User: The target is probable prefoldin subunit 4 from Eimeriidae: MASEIDVSEEAQKRLCRFSYLSHSIGTMEERLAVLKKKITALSDASEEVEVSFTDDDLWIKVGQSCYVQQSADGVQEHLSAAQEETRAELRKLDNTLAAYRSEMLELKAKLYAEFGNRVNLDK
The starting binder is a nanobody: QVQLQESGGGLVQPGGSLRLSCAASGDVSSIIFVGWYRQSPGKQRELVATISSGGSTYHVYSVKGRFTISRENAKNAWYLQMNSLKPEDTGVYYCHAFSRSYGQSWGQGTQVTVSS

Folding the sequences together gives this model.
């Protein structure tokens, strides 16, 4: 009667959680890159308004074919609100990433303690 | 490496059944367990069931009694038999394998839609 030491239910759960975290971290890193580009674009737009117009009115699209004339201060207020929203999402994403990475390190330690060199967790 | 290919998804009425298949190729002897995950619209990918190389299974509570994970060693294939399907089971189902040599591998997913 030949039997192999099976992967315990608890080990299966840890490996499944590790796989979920690894996938989720990758997805969140992609979103993080998008948010960082958005912050840069909003900052560049704010500098363009400041440099290009001191008292000039600007036209802001509020629909497909509708424009509203807006002061440079009004445009800056819209840009500042968009920046604040984007930074808030970025901070929330950074916090979740930090938590997931920490959990993954703990899982790696437990998995290496159980399996040693029999599993590759670094790829 | 290990490559995975899912099949068997589709549109089915509530109460119906589907059988998902996952075919593995490459270094399949290094696989220590296989799992099925699903991702519903607007939700995170979640574990459904696992089966170890030794045959030990685990099913999450929401599918226990309705879904059965199994394997066919001769074909390097794993199956998820899904009975008594509910609209809440709608999503993309992913096959996942963990290899002791190469780590995790994922399939591209197969769509399951439970709708009247």
């Amino acid at each position: 009667m030949a039997s192999e030491i099976d992967v315990s239910e608890e080990a299966q759960k840890r490996l499944c959680r590790f796989s979920y975290l690894s996938h989720s971290i990758g997805t969140m890193e992609e979103r993080l890159a998008v948010l960082k580009k958005k912050i840069t674009a909003l900052s560049d737009a704010s500098e363009e308004v400041e440099v290009s117009f001191t008292d000039d009115d600007l036209w802001i699209k509020v629909g497909q074919s509708c424009y509203v004339q807006q002061s440079a201060d009004g445009v800056q207020e819209h840009l500042s609100a968009a920046q604040e929203e984007t930074r808030a999402e970025l901070r929330k994403l950074d916090n979740t990433l930090a938590a997931y990475r920490s959990e993954m390190l703990e899982l790696k330690a437990k998995l290496y303690a159980e399996f040693g060199n029999r599993v590759n967790l670094d790829k | 490496q290990v490559q995975l290919q899912e099949s068997g998804g589709g549109l089915v009425q509530p109460g119906g059944s589907l059988r998902l298949s996952c075919a593995a190729s490459g270094d399949v002897s290094s696989i220590i367990f296989v799992g099925w995950y699903r991702q519903s619209p607007g939700k995170q990918r979640e574990l459904v069931a696992t089966i170890s190389s030794g045959g030990s299974t685990y099913h999450v509570y929401s599918v226990k009694g309705r879904f059965t994970i199994s394997r066919e060693n001769a074909k390097n294939a794993w199956y998820l038999q899904m009975n008594s399907l509910k609209p809440e089971d709608t999503g993309v189902y992913y096959c996942h394998a963990f290899s002791r040599s190469y780590g995790q591998s994922w399939g591209q997913g197969t769509q399951v839609t439970v709708s009247s």
Where does it sit on the target?

Advisor: The structures and outcomes here are all computed predictions, not measurements. Numbering is sequential along each chain, with no antibody scheme.

The nanobody lies along a target helix, from about Gln12 to His23. Its CDR2 loop meets target Asp6 and Gln12, CDR1 covers Val7, Leu15 and Cys16, and CDR3 reaches across Phe18 and Ser19 to a target loop containing Asn120 and Leu121. The framework also takes part, with binder Gln44 and Arg45 hydrogen bonding to target Tyr20 and His23.

User: Taking that as the current lead, what does the binder mutation Ser52Val do?

Advisor: Ser52Val lowers predicted affinity. Ser52 in CDR2 hydrogen bonds to target Asp6, whereas valine has no hydroxyl and is branched. The design has no reliable modelled placement, so the lost bond and the added bulk are only possible causes.

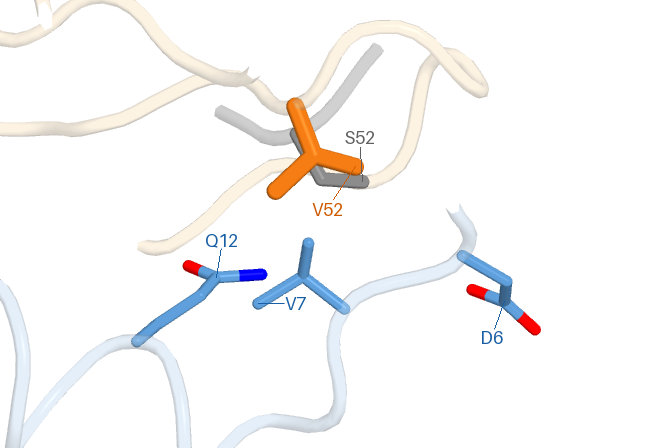
Ser52Val near target Asp6, Val7 and Gln12, with the old side chain gray, the new one orange and target residues blue. Here and below, any dashes link polar atoms that lie close in one sampled model; the text goes by what most predictions agree on, which may be fewer bonds.

User: What about Ser56Val + Tyr58Leu + Phe98Trp?

Advisor: This design is predicted to bind more weakly. In the current lead, Ser56 grazes target Gln12, Tyr58 rests against target Glu9 and Lys13, and Phe98 in CDR3 fits among target Leu15, Phe18 and Leu121. Tryptophan might be too large for that patch, but the new arrangement is uncertain and no single mutation can be blamed.

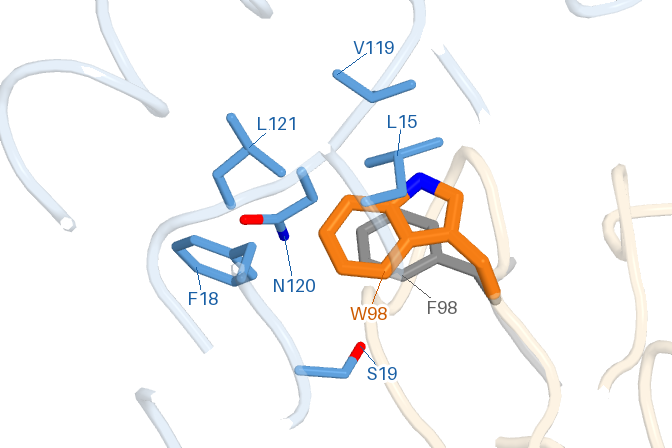
Phe98Trp laid onto the earlier design's pose, near target Leu15, Phe18 and Leu121.

User: How does Thr50Leu fare?

Advisor: It is computed to be unfavorable. Thr50 in CDR2 hydrogen bonds to target Gln12, which a leucine side chain cannot do. No dependable complex emerges, so the need for a small polar residue here is an inference.

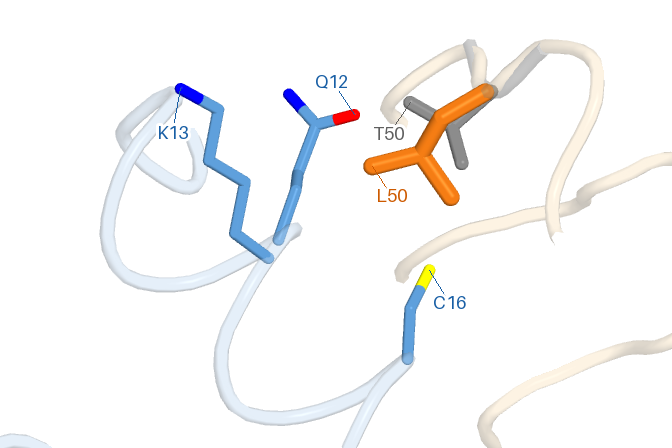
Thr50Leu laid onto the earlier design's pose, near target Gln12, Lys13 and Cys16.

User: And Tyr58Phe?

Advisor: Predicted affinity is about unchanged, and the current lead stays. Either ring at this CDR2 position lies against target Glu9 and Lys13, suggesting that the tyrosine hydroxyl adds little.

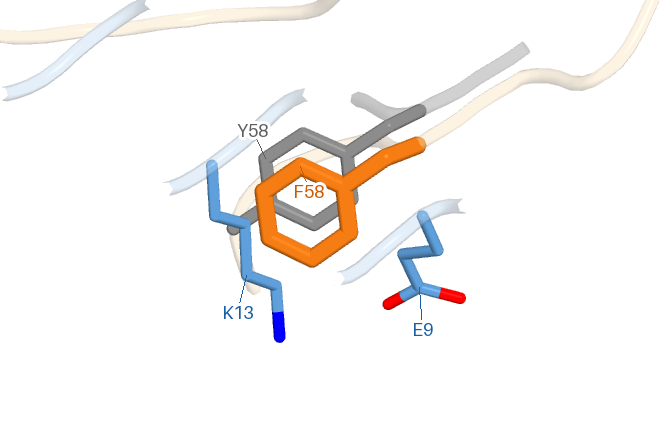
Tyr58Phe beside target Glu9 and Lys13.

User: What happens with Ser52Gly + Phe98Met + Arg100Asn?

Advisor: Predicted affinity falls. The design gives up the hydroxyl that bonds to target Asp6 and the ring that meets target Leu15, Phe18 and Leu121. Arg100 in CDR3 pairs with target Asn120 backbone to backbone, which asparagine could in principle preserve. Its geometry is unresolved, though, and the three effects cannot be separated.

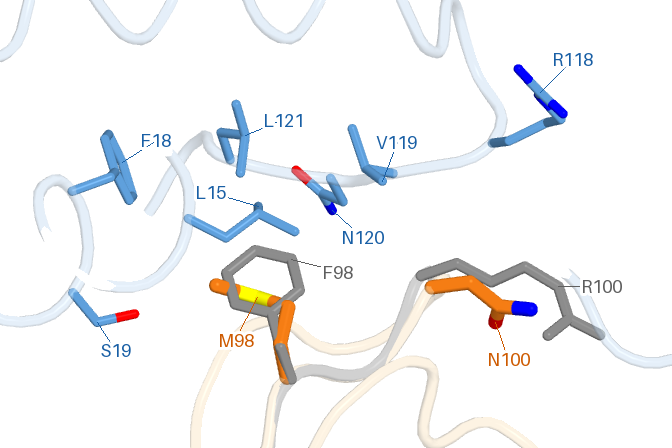
Phe98Met and Arg100Asn near target Leu15, Phe18, Asn120 and Leu121.

User: What about Phe33Ile + Ser56Thr + Arg100Met?

Advisor: Predicted affinity rises sharply, and this becomes the current lead. Met100 keeps the backbone bond to target Asn120 and adds packing against target Phe115, Arg118 and Val119. A flexible, uncharged side chain plausibly suits this largely nonpolar patch better than an arginine next to the target's own arginine.

In CDR1, Phe33 touched target Leu15 and Cys16, while Ile33 touches Gln12 and Leu15. Position 56 goes from grazing target Gln12 to making a backbone hydrogen bond with it. Elsewhere, binder Ile32 gains contact with target Leu15, binder Thr50 settles against Gln12, and binder Ser101 adds a backbone bond to Asn120. The credit belongs to the three mutations together.

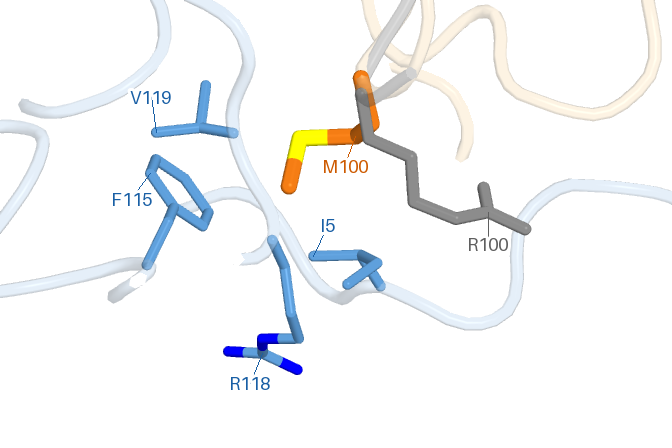
Arg100Met among target Ile5, Phe115, Arg118 and Val119.

User: On that background, what does Ser52Gly do alone?

Advisor: It is predicted to be tolerated, with no real gain, and is not carried forward. In the current lead, Ser52 only skims target Val7 and Gln12 and no longer bonds to Asp6, so its hydroxyl seems dispensable. Glycine still skims Gln12. Binder Ile32 loses target Val7 and binder Met100 loses target Phe115, at no evident cost.

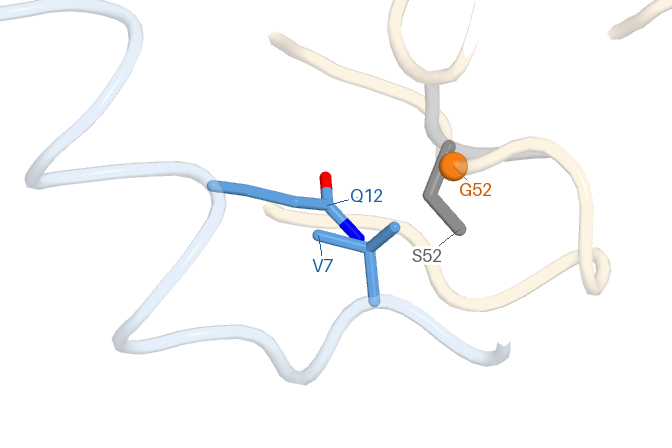
Ser52Gly near target Val7 and Gln12.

User: How about Ser29Thr + Ser101Thr + Gly103Asp?

Advisor: The combination is predicted to be very damaging. Position 29 has no lasting target contact either way. In CDR3, Thr101 loses the backbone bond to target Asn120, while Asp103, replacing a glycine that brushed Asn120, forms a salt bridge with target Lys123.

Binder Thr56 and Trp106 gain contacts with target Asp6 and His23, but binder Ile32 leaves target Val7 and Leu15, and binder Thr50 loses its packing against Gln12. A new salt bridge evidently need not outweigh losses elsewhere.

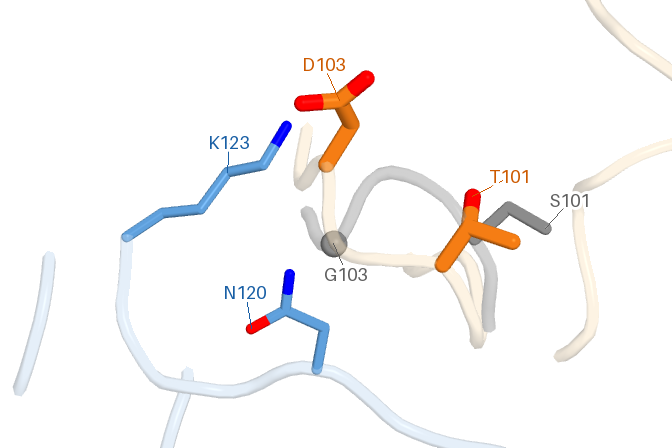
Ser101Thr and Gly103Asp near target Asn120 and Lys123.

User: What does Thr50Leu do in the current lead?

Advisor: Predicted affinity falls steeply. Here Thr50 both hydrogen bonds to target Gln12 and nestles against Gln12 and Cys16. The leucine design again cannot be placed with confidence. Its decline on both backgrounds suggests a snug site that favors a hydroxyl.

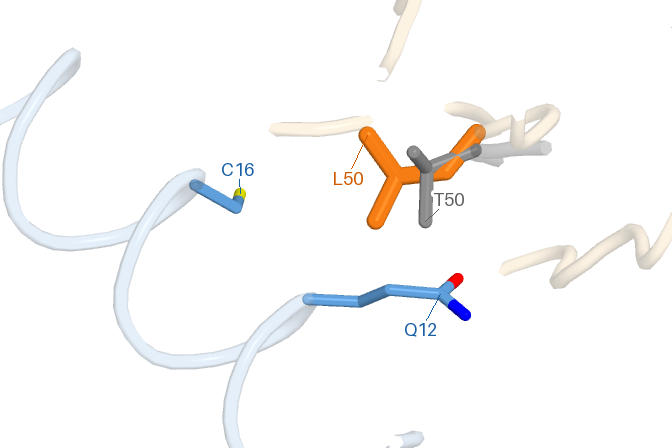
Thr50Leu beside target Gln12 and Cys16.

User: And Phe98Met by itself?

Advisor: That design is predicted to bind much more weakly. Phe98 spans target Leu15, Phe18, Val119 and Leu121, linking the helix and the loop, whereas methionine retains only Leu15. Binder Ile32, Thr50 and Ser101 lose contacts too. Being hydrophobic seems insufficient here, and the broad, rigid ring probably matters.

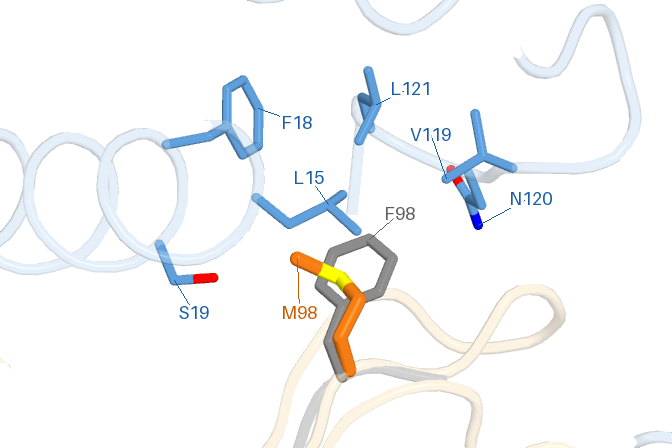
Phe98Met among target Leu15, Phe18, Val119 and Leu121.

User: What about Tyr58Asp?

Advisor: Predicted affinity holds about level, so the current lead keeps tyrosine. The ring leans on target Lys13, while aspartate hardly reaches it and forms no salt bridge despite the opposite charge. Binder Ile32 picks up target Ile5, and binder Thr50 loses packing against target Gln12. Position 58 appears fairly permissive.

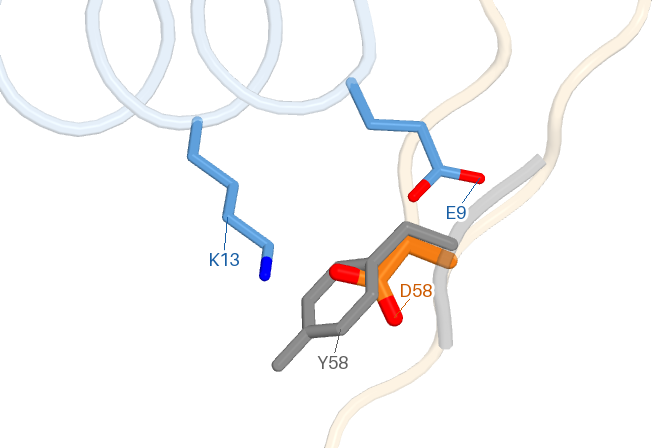
Tyr58Asp near target Glu9 and Lys13.

User: How does Ile32Val + Thr50Arg + Ser52Asp fare?

Advisor: It is computed to be strongly unfavorable. Valine shortens a side chain that meets target Val7 and Leu15, arginine replaces the compact threonine at target Gln12 and Cys16, and aspartate adds charge where serine only skimmed the surface. Any of these could hurt, and there is no trustworthy structure to distinguish them.

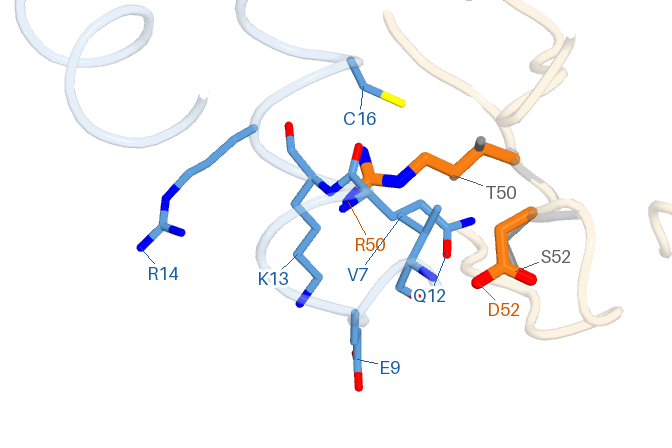
Thr50Arg and Ser52Asp laid onto the earlier design's pose, near target Val7, Gln12 and Cys16.

User: What does Ser29Ala do?

Advisor: It lowers predicted affinity. Neither residue at this CDR1 position keeps contact with the target, so direct contacts do not explain the result. Binder Ile33 gains target Val7, while binder Ile32 and Thr50 lose packing against target Leu15 and Gln12, perhaps through a change in loop shape.

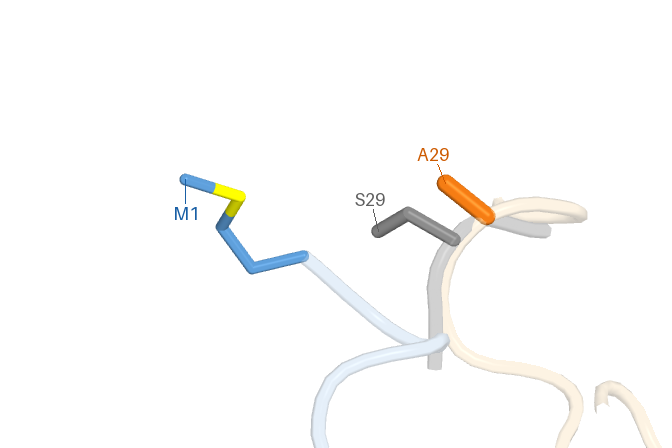
Ser29Ala shown with target Met1.

User: And Ile51Leu?

Advisor: This design is predicted to bind much more tightly and becomes the current lead. Both isoleucine and leucine at this CDR2 position only brush target Gln12, so their own contacts do not account for it. The gains lie elsewhere: binder Ile32 reaches target Ile5, and framework Trp106 meets target His23. Moving the side chain's branch point may adjust the nanobody's internal packing and how it presents its binding face.

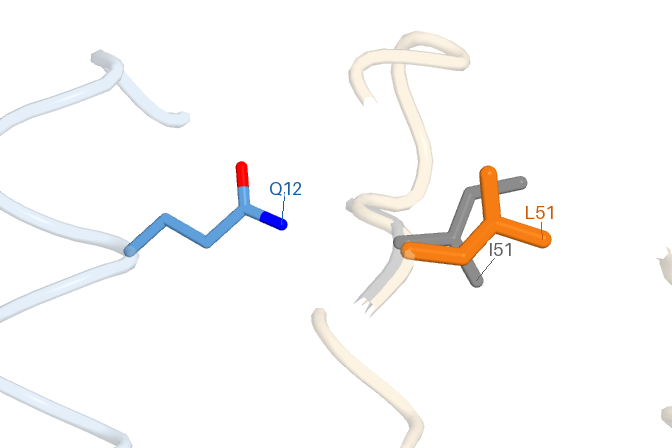
Ile51Leu near target Gln12.

User: From there, what about Ser30Gly + Thr56Leu + Phe98Ser?

Advisor: Predicted affinity drops a long way. In the current lead, Ser30 lightly touches target Ala2, Thr56 makes a backbone bond to target Gln12, and Phe98 covers the hydrophobic patch around target Phe18. The design has no convincing placement. Losing the ring is a likely contributor, given Phe98Met, but the other mutations may also matter.

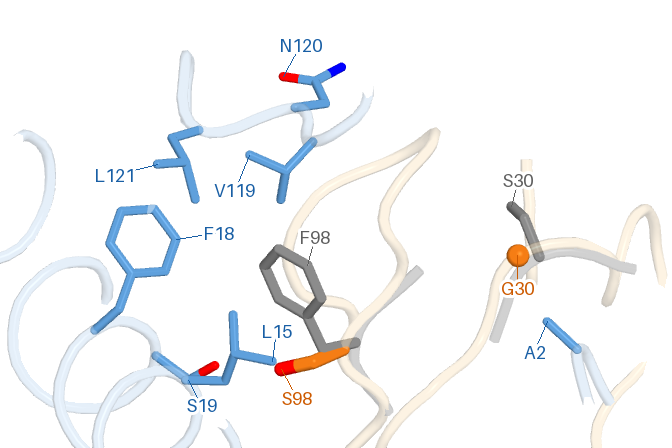
Phe98Ser and Ser30Gly laid onto the earlier design's pose, with target Ala2, Leu15, Phe18 and Leu121.

User: What happens with Leu51His?

Advisor: It is predicted to be highly damaging. Histidine, like leucine, only brushes target Gln12. Binder Ile32, Thr50 and Met100 lose packing against target Leu15, Gln12 and Ile5 respectively, although binder Tyr58 and Gln104 gain contacts with target Lys13 and Ser19. The effect again looks indirect, with a polar ring perhaps supporting CDR2 less well.

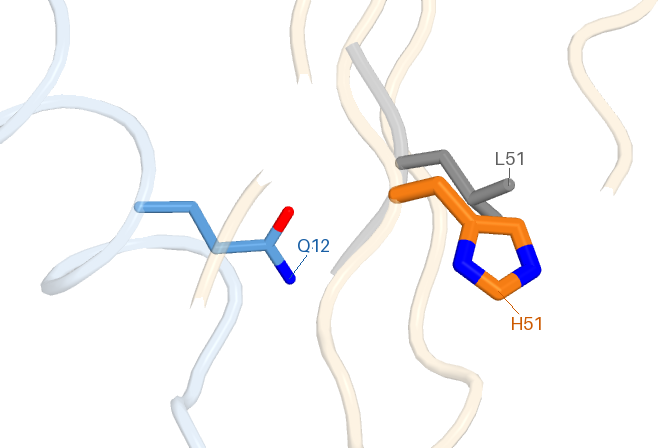
Leu51His near target Gln12.

User: How about Ile32Val + Phe98Met + Ser101Gly?

Advisor: Much weaker binding is predicted. Ile32 now spans target Ile5, Val7 and Leu15, which valine may be too short to do, and glycine could loosen the backbone where Ser101 bonds to target Asn120. Phe98Met is already unfavorable alone in the previous lead. With the new complex uncertain, each mutation's share is unknown.

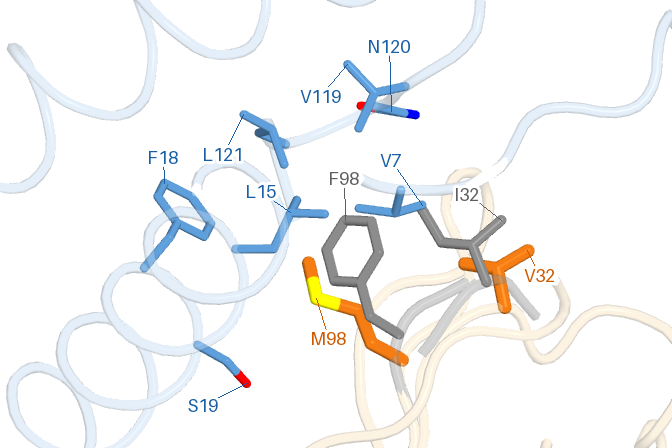
Phe98Met and Ile32Val near target Val7, Leu15, Phe18 and Leu121.

User: What does Ser52Asp do alone?

Advisor: Predicted affinity falls sharply. Where serine skims target Val7 and Gln12, aspartate presses against Gln12 and hydrogen bonds to it, but also sits close to the negatively charged target Asp6. Binder Thr56 loses its bond to Gln12, and binder Ile32 leaves target Ile5 and Leu15, though binder Tyr58 gains target Lys13. Repulsion and those losses probably outweigh the gains.

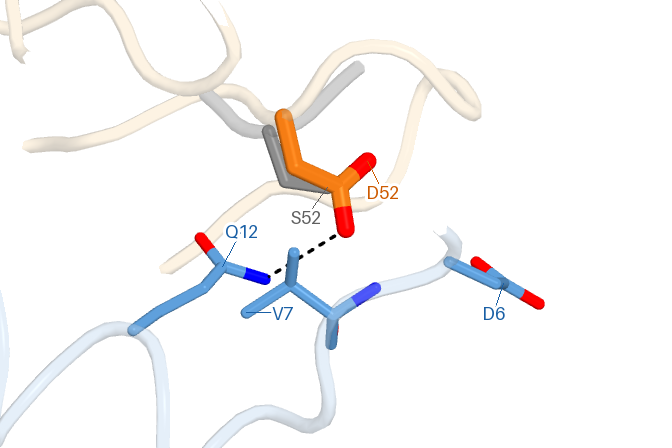
Ser52Asp beside target Asp6, Val7 and Gln12.

User: And Ile31Phe?

Advisor: It is computed to be very unfavorable. Ile31 in CDR1 lies against target Met1 and pairs backbone to backbone with target Ala2, while phenylalanine holds no stable contact. Binder Ile32 and Thr50 also lose packing against target Ile5 and Gln12, and new contacts from binder Tyr37 and Tyr58 do not compensate. The ring may be too bulky to let the target's N-terminus lie alongside.

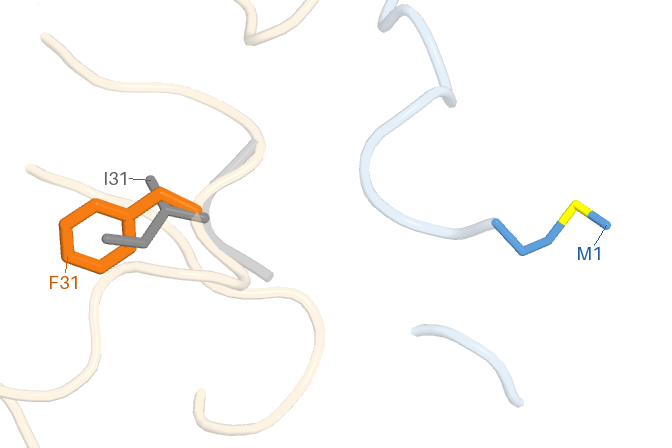
Ile31Phe shown with target Met1.

User: Which design is best overall?

Advisor: The one carrying Phe33Ile + Ile51Leu + Ser56Thr + Arg100Met. It is predicted to bind far more tightly than the starting nanobody, with a confidently modelled interface.

Its sequence is: QVQLQESGGGLVQPGGSLRLSCAASGDVSSIIIVGWYRQSPGKQRELVATLSSGGTTYHVYSVKGRFTISRENAKNAWYLQMNSLKPEDTGVYYCHAFSMSYGQSWGQGTQVTVSS

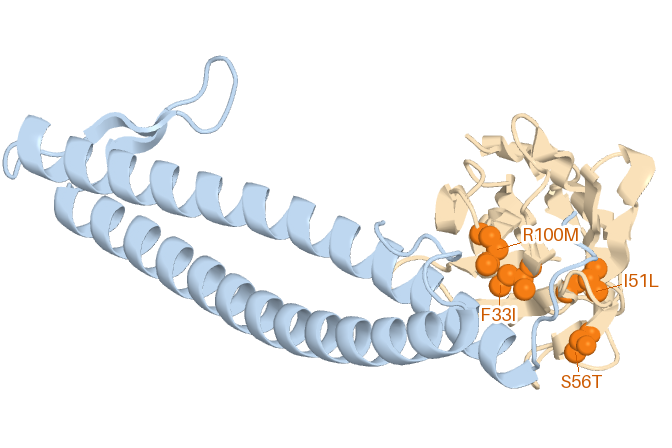
The whole final complex, with the target pale blue, the binder pale orange and the side chains that differ from the start as orange spheres.

User: What does this target want from a binder?

Advisor: The predictions favor well-fitted hydrophobic side chains in two places. In CDR3, they favor the Phe98 ring across target Leu15, Phe18, Val119 and Leu121, with Met100 against the neighboring loop and backbone bonds to target Asn120. In CDR1, they favor aliphatic Ile31 and Ile32 along target Met1, Ile5, Val7 and Leu15. Met100, Ile33 and Thr56 are supported only as a set.

In CDR2, they favor small, polar Thr50 at target Gln12, leucine at 51 in what seems a supporting role, and serine or glycine at 52. Position 58 accepts phenylalanine or aspartate. The framework contacts along the target helix persist, but are untested by mutation.

The predictions disfavor bulk at binder positions 31 and 50, histidine at 51, negative charge near target Asp6 and loss of the ring at 98. They also argue for care at positions with little or no contact, such as binder Ser29, and for weighing any new hydrogen bond or salt bridge against the packing lost elsewhere.